Side-chain changes in a minibinder against a Shewanella SnoaL-like domain protein

Target, a SnoaL-like domain protein from Shewanella: MHSSTNTVSELPEPMNFDTPVQAQIVDDFINMYQQLNKNTLHLLNQVYSENIVFQDPLHKVEGLADLTQYFANMYANVEAINFDIQQVSASASQASVFWIMTYQHSKLNHGQPINVEGMSHLQFTDKIYSHRDYFDLGQMLYEPIPLLGKLIRMVKSRASS

Starting binder: SITPAQRAHVQSMLADARFLLRQLEEMKAEVEAGEAPEGGLTMAEIEAMKSDLSEVRDVLEELLANN

The two are predicted to dock like this:
Amino acid sequence: MHSSTNTVSELPEPMNFDTPVQAQIVDDFINMYQQLNKNTLHLLNQVYSENIVFQDPLHKVEGLADLTQYFANMYANVEAINFDIQQVSASASQASVFWIMTYQHSKLNHGQPINVEGMSHLQFTDKIYSHRDYFDLGQMLYEPIPLLGKLIRMVKSRASS
Amino acid sequence: SITPAQRAHVQSMLADARFLLRQLEEMKAEVEAGEAPEGGLTMAEIEAMKSDLSEVRDVLEELLANN
Repeated sequence: MHSSTNTVSELPEPMNFDTPVQAQIVDDFINMYQQLNKNTLHLLNQVYSENIVFQDPLHKVEGLADLTQYFANMYANVEAINFDIQQVSASASQASVFWIMTYQHSKLNHGQPINVEGMSHLQFTDKIYSHRDYFDLGQMLYEPIPLLGKLIRMVKSRASS
Repeated sequence: SITPAQRAHVQSMLADARFLLRQLEEMKAEVEAGEAPEGGLTMAEIEAMKSDLSEVRDVLEELLANN
């Protein structure tokens, strides 16, 4: 039997004369995301289609114009953000990009860095038409608060009298 | 545009933040009255947590207002 254990990772790319769009768009996405900030939002149109559907735990956004505005609003309060890429799993038409996001928000954690683990699931042709971020809101908002566990235990003790 | 489930989750987190802030106000009053619970939060810790939770509350309120 010659179903080699490595044939899945070597699925044939579409036979055409162009660069392998699927591999390049994932690299372009990663490079764009690592450069993304409130001053580089113009980069979104290089990787996303006009009819992009984006979703994260807070929002579902349809269309590139609305997505650009959503990122503009989100980044308005972010002093710094970066994504440390941990692992990428990709096929000809989709990718899962695992990352650790570190960001500084002027209104959270007294402006100190916050780390959030997450994953972006991408679907694409020559550009990305579907992008969904998975991450924990509690990790983003509550886990940075020192001694929150102690407060919760005290509150439970007071309620149980 | 968020789904009803996403909105309910944010609303639940906001209710939690508001509740914890009310608890911290009560603990602050106890410290000010000279009857701090044994092993409880210091005034400095209470004030720092109020600041942090107020930031979370404000972010959650903005999220709901913008959706």

All structures and binding changes here were predicted by a model, and none was measured.

1. The first variant combined p.Glu30Ile and p.Asp52Leu. In the starting binder, Glu30 on helix 1 formed a salt bridge with target Arg158, while Asp52 on helix 2 hydrogen-bonded to target His110 and touched Ile145. The pair was predicted to be strongly affinity-reducing. No reliable bound structure emerged. Losing polar contacts on both helices may have been responsible, but the effects could not be separated. The starting binder remained the running best.

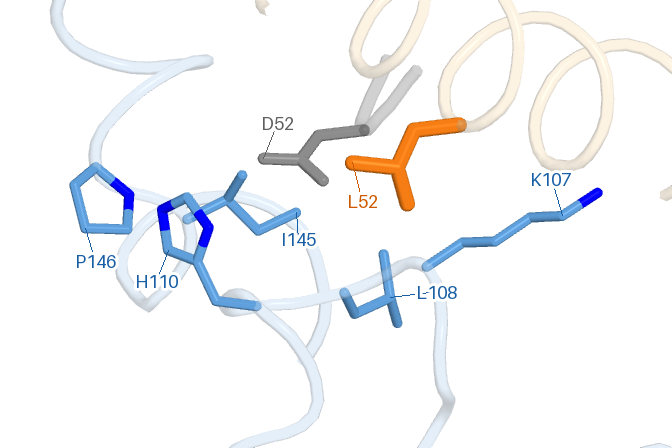
The p.Asp52Leu site near target His110, Ile145 and Pro146, with the old side chain in gray, the new one in orange and target residues in blue. Only one of the repeated predictions is pictured each time, with dashes for its possible hydrogen bonds; the text counts only contacts that most of the models share.

2. The change p.Glu55Tyr replaced a helix 2 glutamate that lay against target Lys107 and Leu108 and hydrogen-bonded to the backbone of Asn109 and His110. Predicted affinity showed no real departure from the running best, which was kept. Tyrosine preserved the packing but lost the hydrogen bonds, and some contacts elsewhere also disappeared, suggesting that those bonds were dispensable.

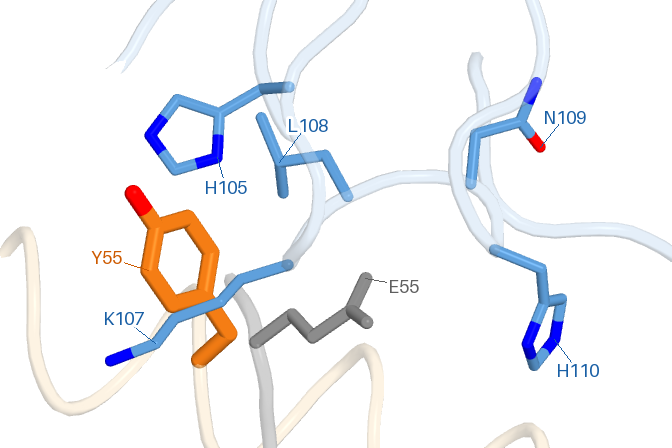
The p.Glu55Tyr site beside target Lys107, Leu108, Asn109 and His110.

3. Next came p.Met49Leu with p.Leu63Val, both on helix 2. Met49 had contacted target Leu147, Leu148 and Leu151, and Leu63 had contacted target Leu58. The computed verdict was that the pair stabilized binding, and it became the running best. Leu49 kept target Leu147 and Leu151, and Val63 still reached target Leu58. No new contact explained the gain, though a less flexible leucine might suit that hydrophobic patch. Neither change could be credited alone.

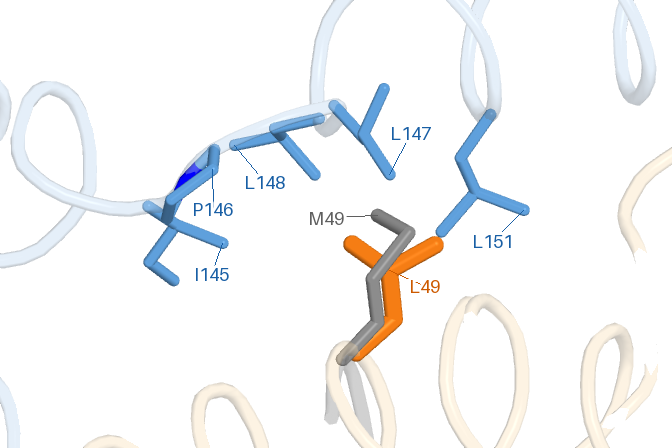
The p.Met49Leu site with target Leu147, Leu148 and Leu151.

4. The change p.Val59Trp enlarged a helix 2 residue that had no consistent target contact in the running best. In this binder, it was predicted to boost binding and was carried forward. Trp59 packed against target Leu58 and Leu141, so the broad indole ring probably spanned a hydrophobic gap that valine was too short to fill.

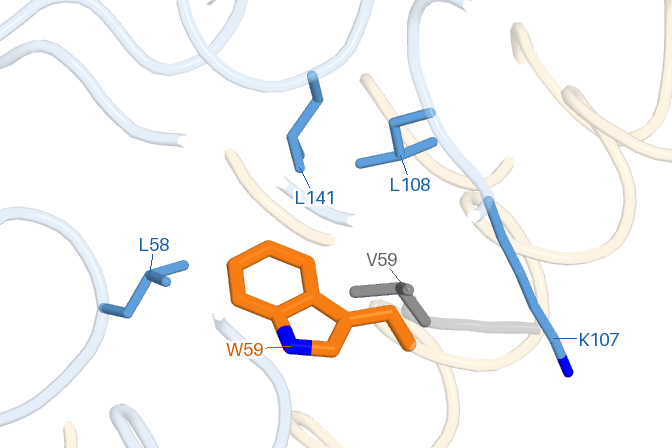
The p.Val59Trp site among target Leu58, Lys107, Leu108 and Leu141.

5. This variant paired p.Val56Tyr with p.Asn67Gln. Val56 on helix 2 had rested against target Leu141 and Tyr142, and the C-terminal Asn67 had hydrogen-bonded to target His59. Modelled affinity was greatly diminished versus the running best, and both changes were dropped. The binder could not be placed with confidence. Tyrosine may have been too bulky for the valine's space, although this variant did not isolate it.

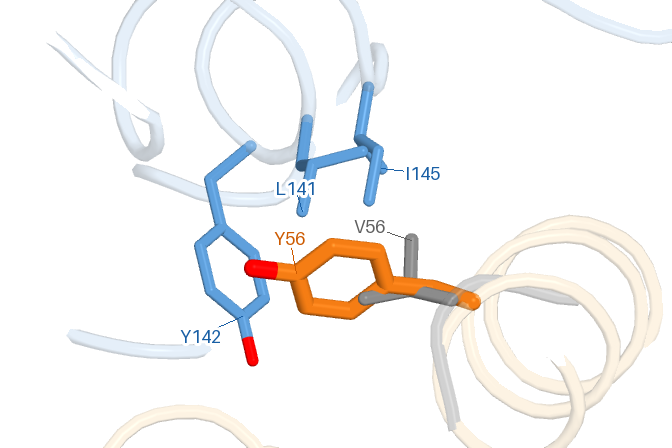
The p.Val56Tyr site, overlaid on the earlier design's pose, with target Leu141, Tyr142 and Ile145.

6. The change p.Glu55Asp shortened a side chain that, in the running best, packed only against target Lys107. With it, predicted affinity stayed about where it was, and Glu55 was retained. Aspartate made the same contact, while binder Leu53 picked up target Leu148. The exact reach of this acidic group seemed to matter little.

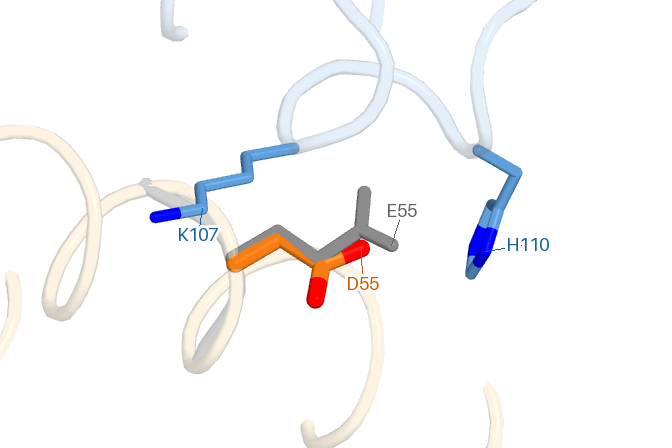
The p.Glu55Asp site near target Lys107 and His110, with the old binder overlaid on the new pose.

7. The change p.Leu60Ala trimmed a helix 2 leucine that sat against target Leu141. The prediction classed it as strongly affinity-reducing, so Leu60 stayed. There was no trustworthy pose to inspect. Because alanine suits helices well, the likelier cause was lost hydrophobic bulk, either against the target or between the binder's own helices.

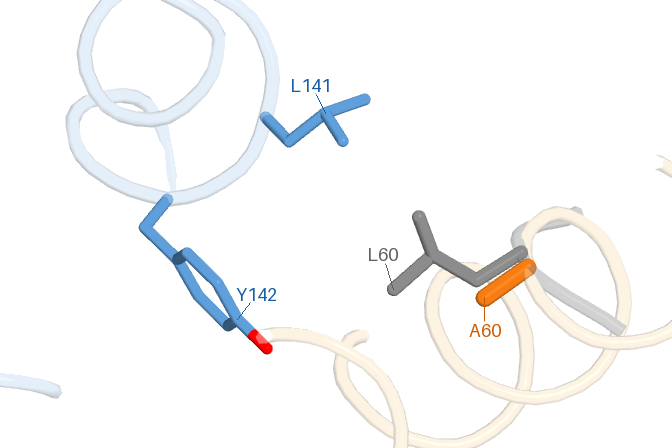
The p.Leu60Ala site, overlaid on the earlier design's pose, with target Leu141 and Tyr142.

8. The changes p.Leu41Glu and p.Asp52Thr came together. Leu41, in the loop between the helices, had touched target Lys150 and Met154, and Asp52 had touched target Ile145. Computed affinity showed a steep decline from the running best, and the pair was discarded. The binding mode became uncertain. Glutamate may have spoiled a nonpolar contact, and beta-branched threonine may have weakened helix 2, but neither effect was isolated.

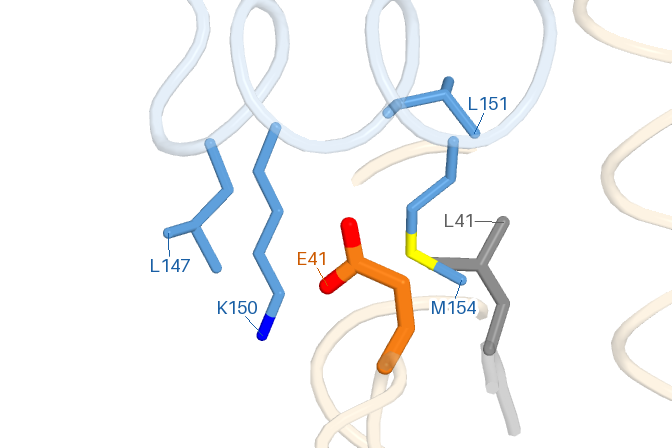
The p.Leu41Glu site with target Leu147, Lys150, Leu151 and Met154.

9. Near the N-terminus, p.Ile2Met replaced a residue that only grazed target Leu58. Predicted affinity improved greatly, making this variant the running best. Met2 merely brushed target Leu58 and His59, which did not explain so large a gain. Farther away, binder Ser51 gained a hydrogen bond to target His110 and binder Leu53 reached target Leu148, so the binder may have settled a little differently.

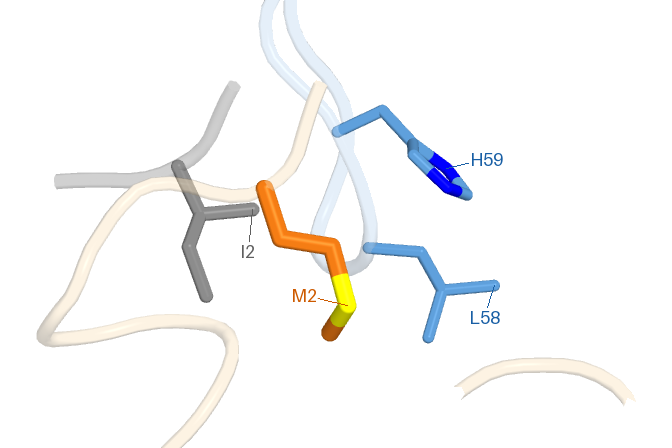
The p.Ile2Met site beside target Leu58 and His59.

10. The change p.Gly40Arg altered a connecting-loop glycine in marginal contact with target Lys150 and Met154. In this binder, it was not predicted to alter binding appreciably, and it was not adopted. Arginine made the same glancing contacts, suggesting that the position was exposed enough to accept a long, charged side chain.

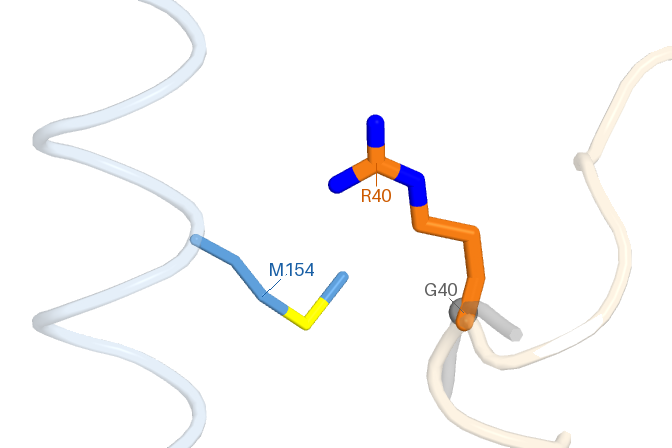
The p.Gly40Arg site near target Met154.

11. Here p.Asp52Leu was tried alone, removing an aspartate that hydrogen-bonded to target His110 and touched Ile145. Modelled affinity was essentially retained, and the running best stood. Leucine lay against target Asn109, His110, Ile145 and Pro146, while binder Leu53 lost target Leu148 and binder Glu55 lost a hydrogen bond to target His110. Added packing may have offset those losses. In this background, at least, Leu52 did not reproduce the large drop of variant 1.

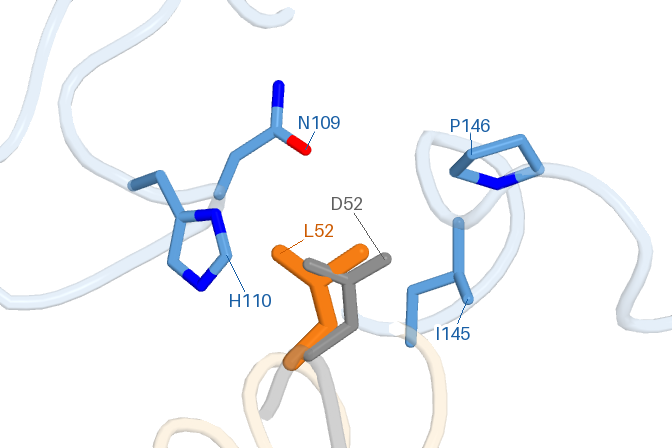
The p.Asp52Leu site with target Asn109, His110, Ile145 and Pro146.

12. The change p.Leu53Phe put an aromatic ring on helix 2 where leucine had nestled against target Tyr142, Ile145 and Leu148. With it, predicted affinity fell, so Leu53 was kept. Phenylalanine held those contacts and added target Leu151, and polar contacts to target Arg158 and Lys150 appeared elsewhere. However, the backbone of binder Ala17 lost its hydrogen bond to target Tyr142. The ring probably disturbed a close fit that the extra contacts could not make up for.

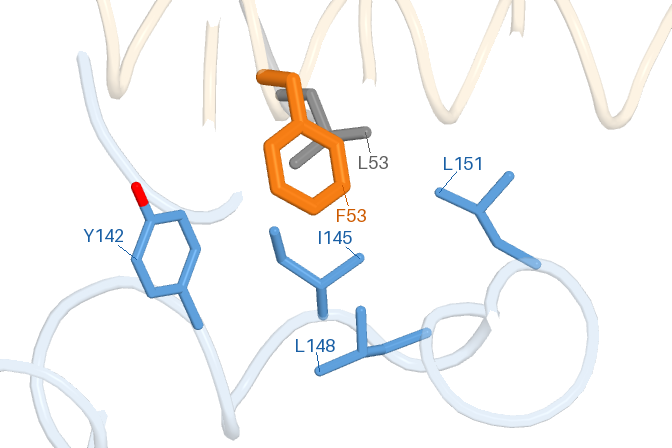
The p.Leu53Phe site among target Tyr142, Ile145, Leu148 and Leu151.

13. On helix 1, p.Met13Ser replaced a methionine that packed against target Leu137 and Tyr142 and hydrogen-bonded to the latter through its backbone. The change was computed to be affinity-reducing and was rejected. Serine kept the backbone bond but lost the packing. Binder His9 gained contact with target Leu137, apparently without making up for methionine's long nonpolar side chain.

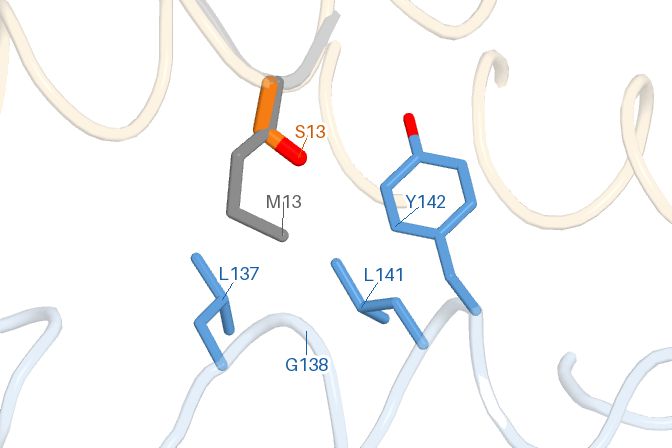
The p.Met13Ser site with target Leu137, Gly138, Leu141 and Tyr142.

14. On its own, p.Asn67Gln lengthened the terminal residue, which had touched and hydrogen-bonded to target His59. Expected affinity showed little departure from the running best, which stayed in place. Gln67 made no lasting contact, and binder Gln6 lost its bond to the backbone of target His59. This tolerance pointed toward p.Val56Tyr as the problem in variant 5, although the backgrounds differed.

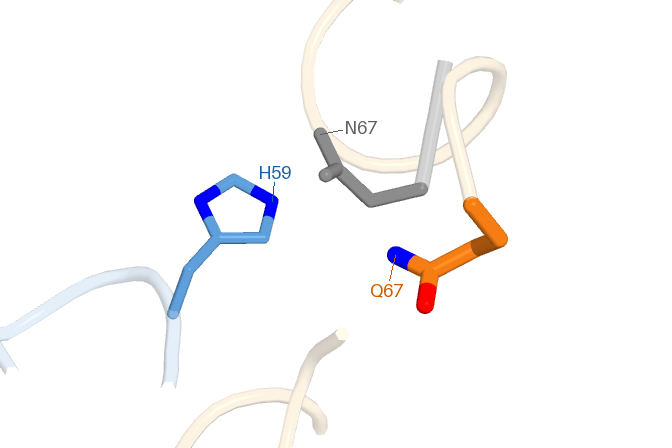
The p.Asn67Gln site beside target His59.

15. The change p.Val63Met lengthened a helix 2 residue that by then only skimmed target Leu58. The predicted verdict was neutral for binding, and Val63 remained. Met63 was just as peripheral, although binder Met2 now packed against target Leu58. Extra length at position 63 seemed to offer little.

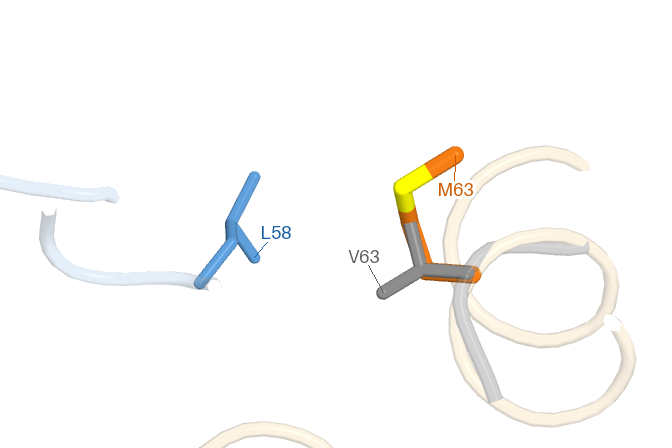
The p.Val63Met site near target Leu58.

16. The change p.Glu30Trp replaced a helix 1 glutamate that was salt-bridged to target Arg158. In this binder, it left modelled binding about the same and was not carried forward. Tryptophan found no stable partner on the target. Binder Glu26 also paired with target Arg158, which may have made this salt bridge redundant.

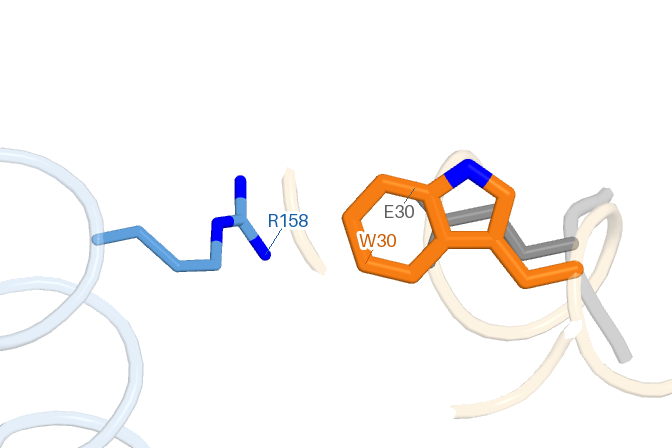
The p.Glu30Trp site with target Arg158.

17. The change p.Glu55Gln removed a negative charge. In the running best, Glu55 lay against target Lys107, Leu108 and His110, and hydrogen-bonded to the His110 side chain and the backbone of Asn109 and His110. Predicted affinity was roughly retained, and the running best was unchanged. Glutamine kept everything except the bond to the histidine side chain. As with tyrosine earlier, the charge appeared unnecessary.

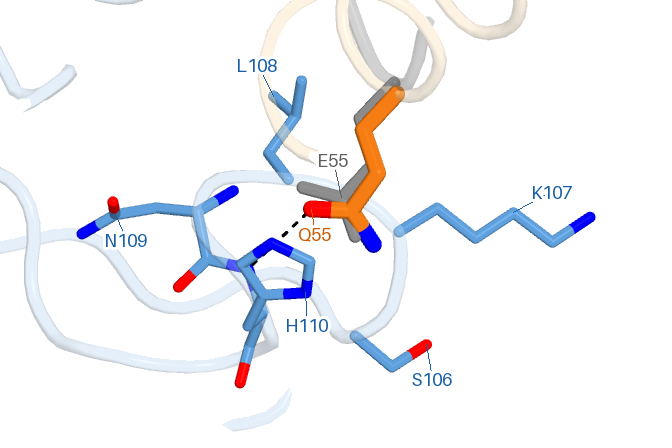
The p.Glu55Gln site along target Lys107, Leu108, Asn109 and His110.

18. This variant combined p.Leu49Arg and p.Asp52Pro. Leu49 had packed against target Leu147 and Leu151, while Asp52 had bonded to target His110 and touched Ile145. With both changes, computed affinity fell sharply, and neither was kept. Arg49 held its packing and hydrogen-bonded to the backbone of target Pro146 and Leu147, while Pro52 kept only target Ile145. A charge in a hydrophobic patch and a proline within a helix were both plausible causes.

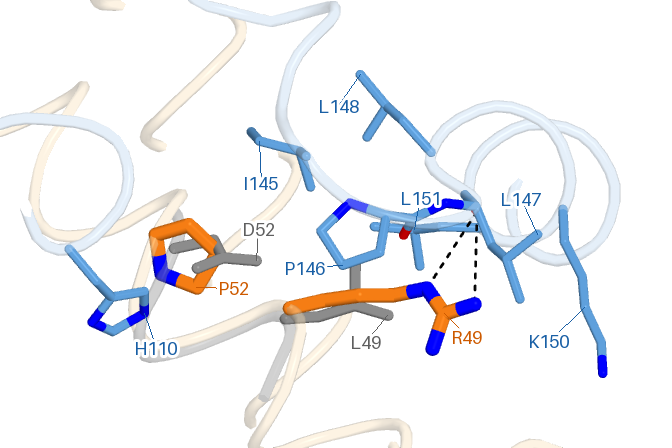
The p.Leu49Arg and p.Asp52Pro sites with target His110, Ile145, Pro146, Leu147 and Leu151.

19. Here p.Met13Ser was combined with p.Glu45Trp. Met13 had covered target Leu137 and Tyr142, and Glu45 on helix 2 had touched target Leu147. The pair was predicted to be strongly affinity-reducing and was set aside. Ser13 again kept only its backbone bond. Trp45 contacted target Leu147, Lys150 and Leu151, but binder Thr3, Met27 and Leu41 lost contact with target Lys60, Met154 and Lys150, respectively. The drop exceeded that of p.Met13Ser alone, suggesting that tryptophan added harm, perhaps by displacing its neighbours.

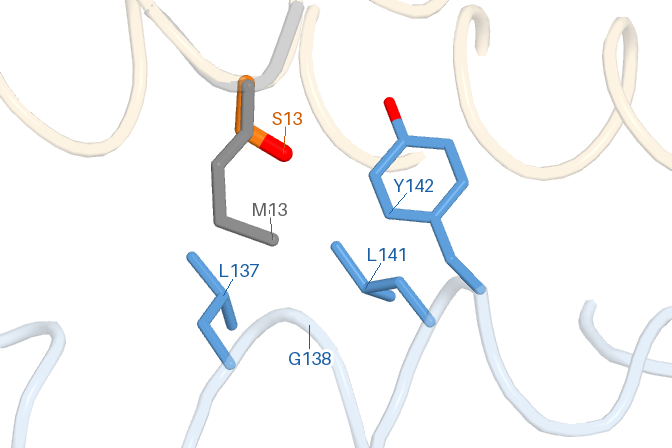
The p.Met13Ser site in the double variant, with target Leu137, Leu141 and Tyr142.

The best design overall was variant 9, carrying p.Ile2Met, p.Met49Leu, p.Val59Trp and p.Leu63Val. It was predicted to bind far better than the starting binder, with a confidently modelled interface.

Final binder: SMTPAQRAHVQSMLADARFLLRQLEEMKAEVEAGEAPEGGLTMAEIEALKSDLSEVRDWLEEVLANN

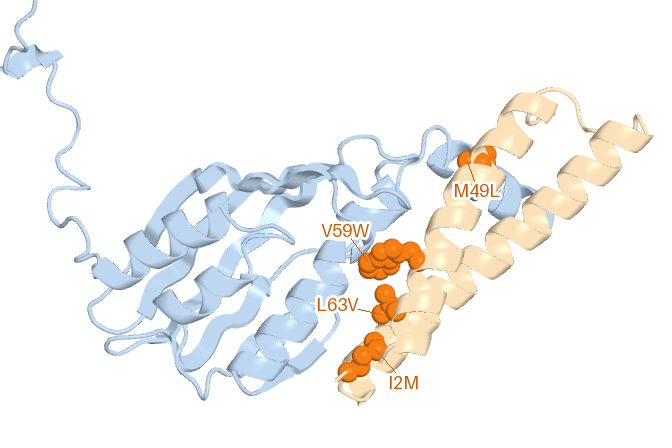
The final complex, with the target in pale blue, the binder in pale orange and the side chains that differ from the start as orange spheres.

The predictions favored well-fitted hydrophobic side chains against the target's nonpolar surface from Leu137 to Val155. On the binder, that meant methionine at 13, leucine at 53 and 60, and tryptophan at 59, which in the final model touched target Leu58, His105, Leu108, Met140 and Leu141. Paired changes gave weaker support for keeping binder Leu41, Leu49 and Val56. Methionine was strongly favored over isoleucine at binder position 2, for unclear reasons. Binder Phe19, Leu20, Leu24 and Met27 also lined the interface, and Glu26 paired with target Arg158, but these were never varied.

Binder positions 30, 40, 52, 55, 63 and 67 tolerated the single changes tried, without predicted gain. The predictions argued against shrinking binder Met13 or Leu60 and against enlarging Leu53 to phenylalanine. Less certainly, they disfavored bulky aromatics at 45 or 56, charges at 41 or 49, proline within helix 2, and replacing the acids at 30 and 52 with hydrophobic residues at the same time.